Mutational analysis of an antibody Fv against an XRE family regulator

The target was an XRE family transcriptional regulator from Actinomycetes: MRRVREQHGVDRRQLADRIGRHISSIQRWEYGHKTPLLGTIGEIADALGVDYTELITRTDKAGGVE

The starting Fv, numbered sequentially along each chain, was: VH: EVQLQQSGAELVRAGSSVKMSCKASGYTFTYYAMNWVKQRPGQGLEWIGYIFTDNGNTKYNEKFKGKTTLTVDKSSSTAYMQLRSLTSEDSAVYFCARKPTGGGGPAFAYWGQGTTLTVSS VL: DIQMTQTTSSLSASLGDRVTISCRASQDVIIFLNWYQQKPDGTVSLLIYYISNLASGVPSRFSGSGSGTDYSLTISNLEQEDIATYFCQQTVKYPRTFGGGTKLEIK

All structures and binding outcomes were computed, and none was tested experimentally.

The first candidate combined heavy-chain K99->R and G102->P with light-chain I30->V. The predicted binding outcome was a gain over the start, and it became the working design. R99 kept lysine's hydrogen bond to the target R18 backbone, P102 packed against target I19, and V30 reached target L38 as well as Y52. Heavy-chain G103 and G104 gained backbone hydrogen bonds to target E43. Proline may have ordered the glycine-rich CDR-H3, although no mutation was tested alone.

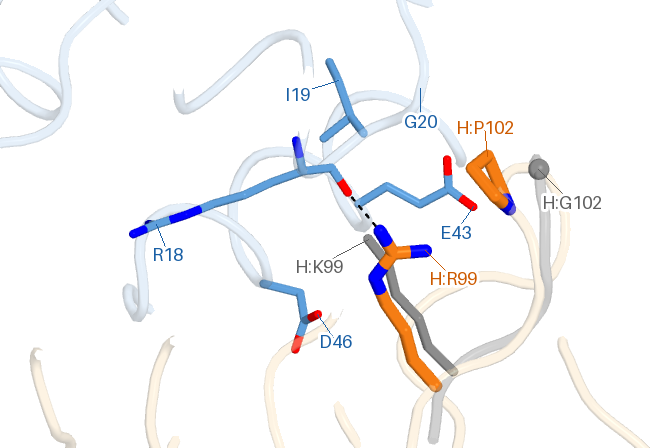
Heavy-chain K99->R and G102->P are shown near target R18, I19 and E43, with old side chains gray, new ones orange and target residues blue. In every panel, a dashed line is a polar contact in that particular model; the text counts only contacts that most of the models share.

The working design was next altered by light-chain V30->W, K93->S and R96->K, which loosened its predicted grip, and the candidate was dropped. In CDR-L1, W30 still touched target L38 but exchanged target Y52 for I56 and K61. In CDR-L3, S93 still met target D51 and K96 retained the salt bridge to target D46. Tryptophan may have been too bulky to sit against Y52, but the other mutations could have contributed.

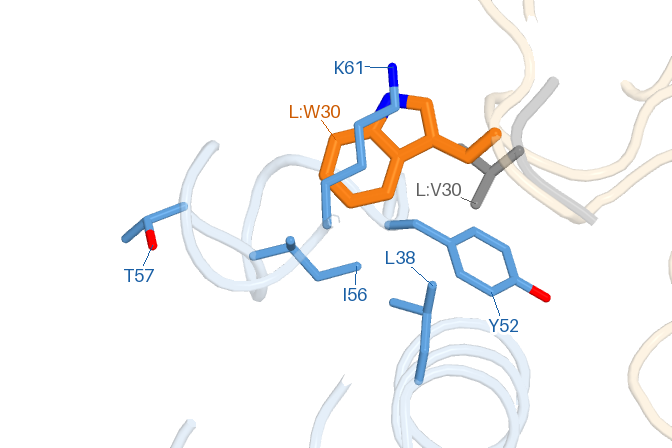
Light-chain V30->W is shown with target L38, Y52, I56 and K61.

Heavy-chain Y31->N did not appreciably alter predicted binding and was not adopted. The CDR-H1 tyrosine had rested against target D17, whereas asparagine only grazed D17 and R18, suggesting that the ring contributed little.

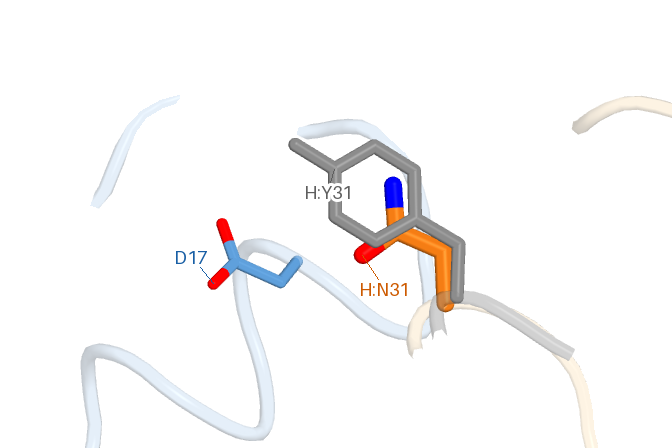
Heavy-chain Y31->N is shown beside target D17.

For light-chain Y94->I, the predicted outcome was a large gain, and the mutation was carried forward. This CDR-L3 position gave up its hydrogen bond to target D46 but kept its packing on target G49 and V50 and its backbone bond to D51. Heavy-chain Y50 and F52 gained packing on target D46 and G49, respectively, while heavy-chain Y50 and K59 lost contacts with G49. A compact hydrophobic residue may have let both chains settle better around this target loop.

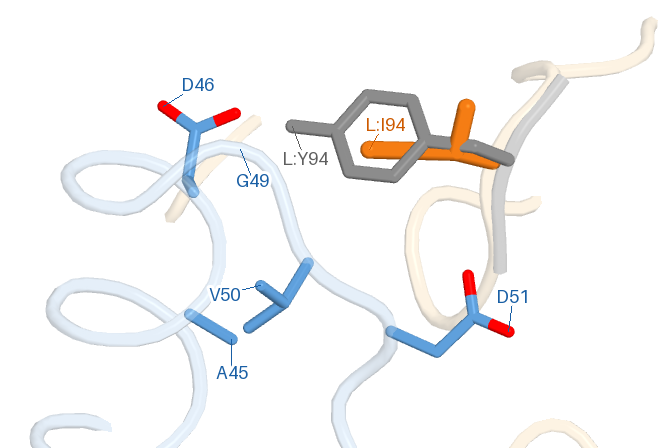
Light-chain Y94->I is shown with target D46, G49, V50 and D51.

Introducing heavy-chain A33->S and T101->P left the modelled grip about as it was, and neither was kept. S33 brushed target D46, where alanine had made no stable contact, and position 101 remained at the margin of target E43. Heavy-chain K59 regained packing on target G49 without evident benefit.

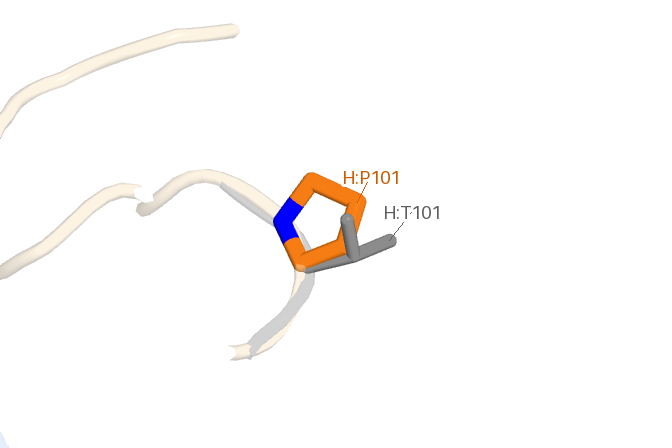
Heavy-chain T101->P is shown, with no target residue near enough to draw.

Together, heavy-chain Y31->F, N55->G and R99->S greatly reduced predicted binding and were rejected. F31 preserved the contact with target D17, but G55 removed a CDR-H2 hydrogen bond to target R18. R99 had only weak contacts in the working design, and S99 formed a hydrogen bond to target D46, yet heavy-chain P102 came away from target I19. The losses at R18 and I19 plausibly outweighed the new bond.

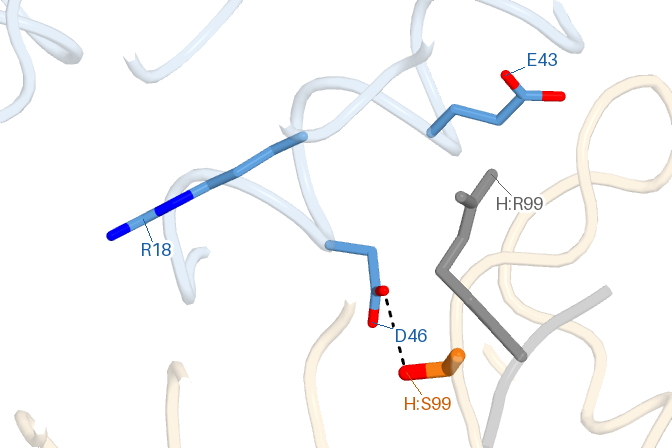
Heavy-chain R99->S is shown with target R18, E43 and D46.

The computed outcome for two reversions, heavy-chain P102->G and light-chain V30->I, was a loss, so P102 and V30 stayed. Either residue at position 30 packed against target Y52. Glycine, however, lacked proline's contacts with target I19 and G20, and the bonds from heavy-chain G103 and G104 to target E43 disappeared. This supported a loop-shaping role for proline without isolating it.

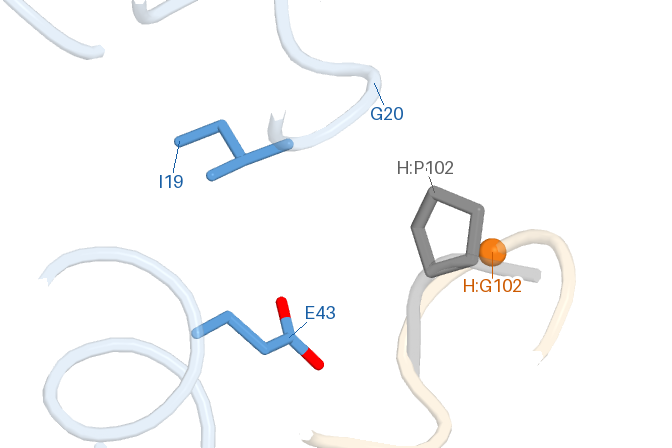
Heavy-chain P102->G is shown with target I19, G20 and E43.

The next candidate carried heavy-chain Y31->N and G105->F. Its predicted grip was much looser, and it was discarded. N31 again only skimmed target D17 and R18. Heavy-chain positions 103 to 105 all lost their backbone bonds to target E43, and new contacts, including a backbone bond from G103 to target I19, did not compensate. Because Y31->N had earlier been neutral, G105->F was the likelier cause, perhaps by preventing a loop conformation that glycine allowed.

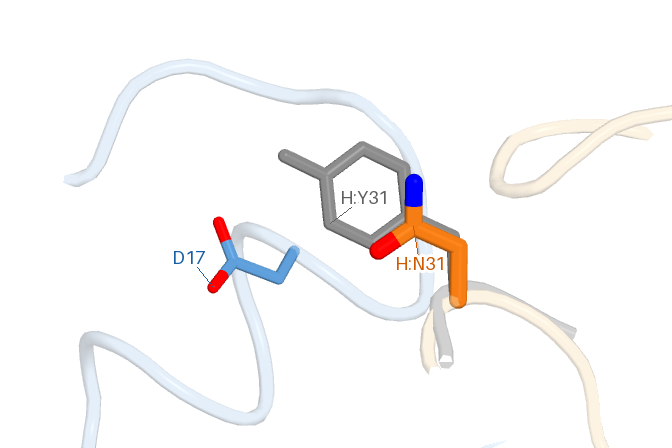
Heavy-chain Y31->N is shown in this candidate with target D17.

Heavy-chain R99->Y with light-chain I94->L sharply reduced expected binding, and the working design stood. R99 had lightly touched target R18 and D46, and I94 had engaged target G49 to D51. The candidate could not be placed reliably on the target, so no new contacts were available to explain the result.

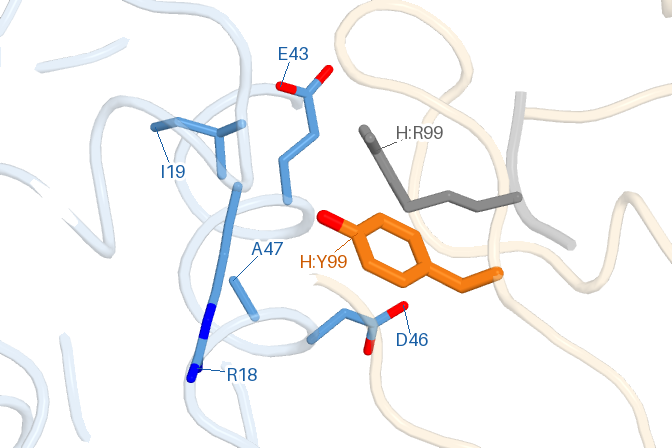
Heavy-chain R99->Y is shown with target R18, E43 and D46.

For heavy-chain N55->D with light-chain V92->G, the predicted outcome was a gain, and both entered the working design. D55 replaced a hydrogen bond to target R18 with a salt bridge and added a hydrogen bond to target Q14. G92 lost valine's packing on target Y52 but kept the backbone bond, while light-chain K93 and F32 gained packing on target Y52 and L38, respectively. Added negative charge beside the arginine, a closer light-chain fit, or both could account for the improvement.

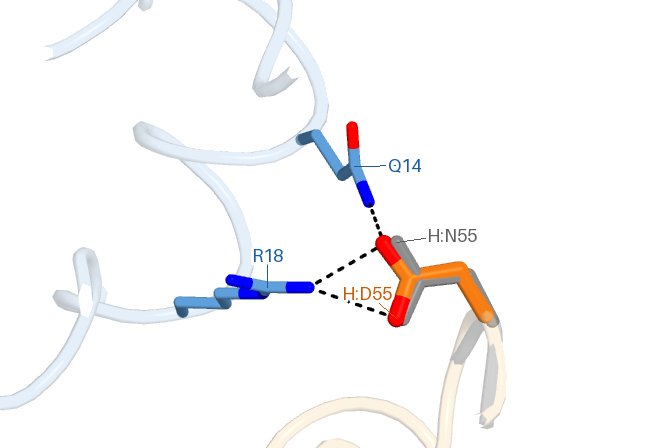
Heavy-chain N55->D is shown with target Q14 and R18.

The Fv was then altered by heavy-chain F52->K and light-chain K93->Q, which greatly loosened its modelled grip, and neither was retained. K52 bonded to the backbone of target D46 and A47, but lost the ring's packing on G49 and placed a positive charge near R18. Q93 kept its contact with target D51, but both it and light-chain V30 lost target Y52. Repulsion and reduced packing probably both mattered.

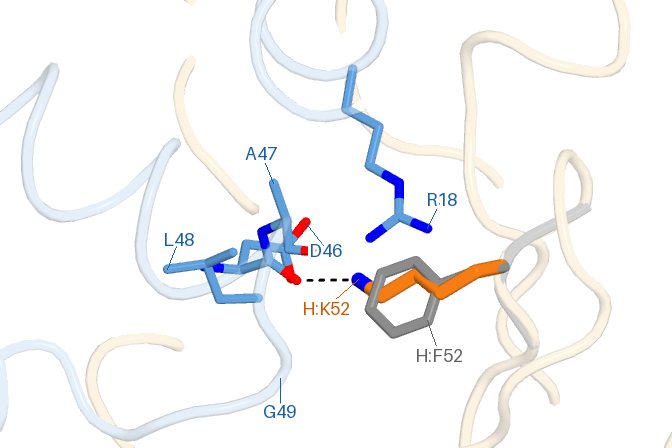
Heavy-chain F52->K is shown with target R18, D46, A47 and G49.

On its own, heavy-chain D54->E reduced predicted binding and was set aside. Aspartate had formed a salt bridge with target R18. The longer glutamate paired with target R13 instead and lay near the negatively charged target D17, suggesting that this CDR-H2 position depended on reach as well as charge.

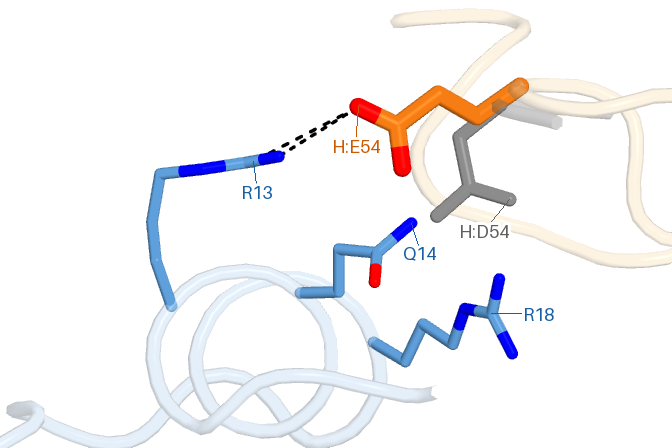
Heavy-chain D54->E is shown with target R13, Q14 and R18.

Relative to the working design, the computed outcome for heavy-chain D54->W, R99->Y and G104->Y was a large loss, and the candidate was dropped. Large aromatics replaced two residues bonded to target R18 and a glycine bonded to target E43. Crowding and loss of the salt bridge were plausible causes, but no dependable complex emerged to show this.

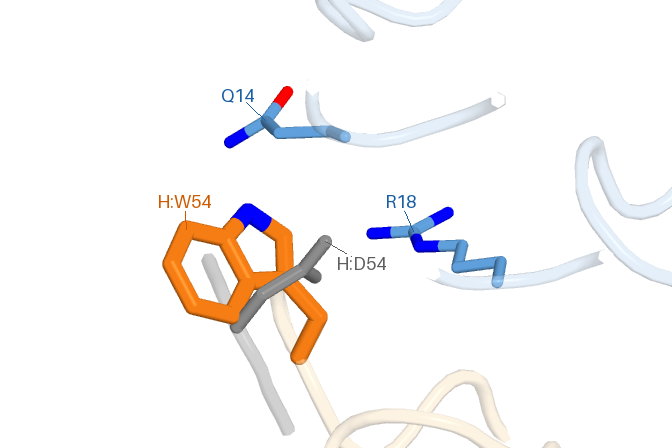
Heavy-chain D54->W is shown with target Q14 and R18.

Another candidate combined heavy-chain F52->D and G104->S with light-chain Y50->F. Its predicted hold was far weaker, and it was rejected. The mutations removed the ring lying against target R18, A47 and G49, a glycine facing target E43, and the CDR-L2 hydroxyl that had bonded to the target G39 backbone. The binding arrangement was too uncertain to apportion the loss.

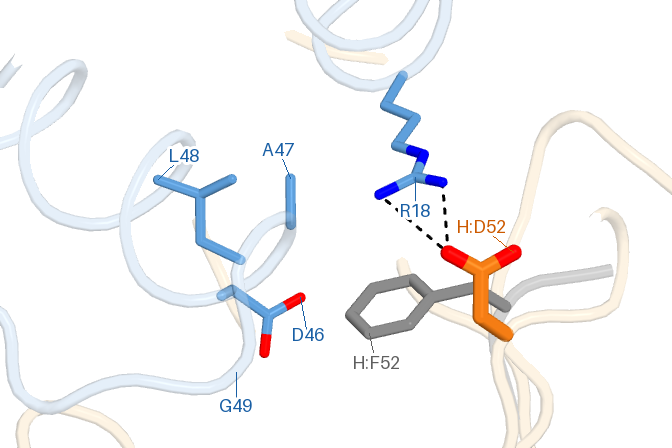
Heavy-chain F52->D is shown with target R18, A47 and G49.

Heavy-chain F52->L with T101->S reduced predicted binding and was not kept. Leucine still met target R18 but no longer covered A47 or G49. Light-chain K93 lost target Y52, although heavy-chain Y50 gained a bond to the target G49 backbone. Since position 101 scarcely reached target E43 in either form, loss of the broad aromatic ring was the likelier explanation.

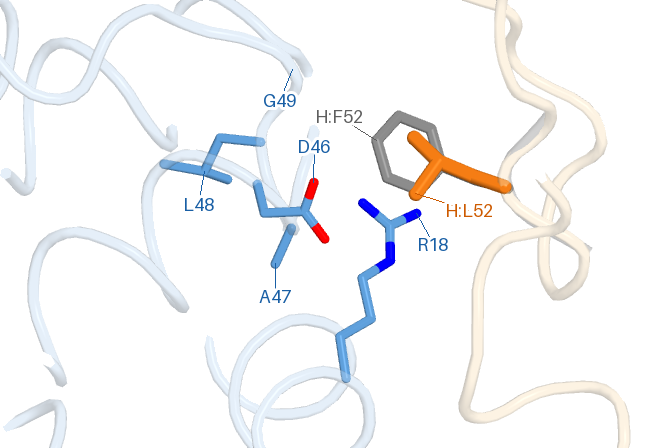
Heavy-chain F52->L is shown with target R18, A47 and G49.

The best design carried heavy-chain N55->D, K99->R and G102->P and light-chain I30->V, V92->G and Y94->I. It had a confidently modelled interface and was predicted to bind far better than the start.

Its sequence was: VH: EVQLQQSGAELVRAGSSVKMSCKASGYTFTYYAMNWVKQRPGQGLEWIGYIFTDDGNTKYNEKFKGKTTLTVDKSSSTAYMQLRSLTSEDSAVYFCARRPTPGGGPAFAYWGQGTTLTVSS VL: DIQMTQTTSSLSASLGDRVTISCRASQDVVIFLNWYQQKPDGTVSLLIYYISNLASGVPSRFSGSGSGTDYSLTISNLEQEDIATYFCQQTGKIPRTFGGGTKLEIK

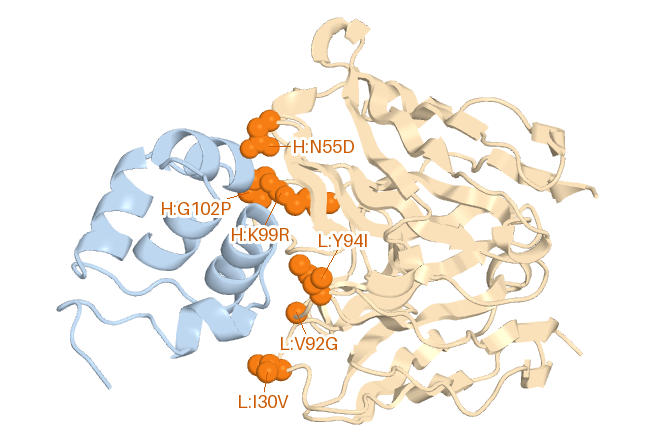
The whole final complex is shown with the target pale blue, the Fv pale orange and side chains that differ from the start as orange spheres.

In the heavy chain, the predictions favored short acidic side chains at 54 and 55 around target R18, and phenylalanine at 52 spanning target R18, A47 and G49. They also favored a CDR-H3 with R99, P102 against target I19, and glycines at 103 to 105 presenting their backbone to target E43. Heavy-chain 31 and 101 appeared more tolerant of change.

In the light chain, the clearest single predicted gain came from isoleucine at 94, against target G49 and V50. The preferred interface also placed hydrophobic V30 and F32 against target L38 and Y52, the G92 backbone against Y52, the Y50 hydroxyl at target G39, and positively charged R96 at target D46. The predictions argued against glutamate at heavy-chain 54 and, from combined mutations only, against charged or smaller residues at heavy-chain 52 and bulky aromatics at heavy-chain 99, 104 and 105 or light-chain 30.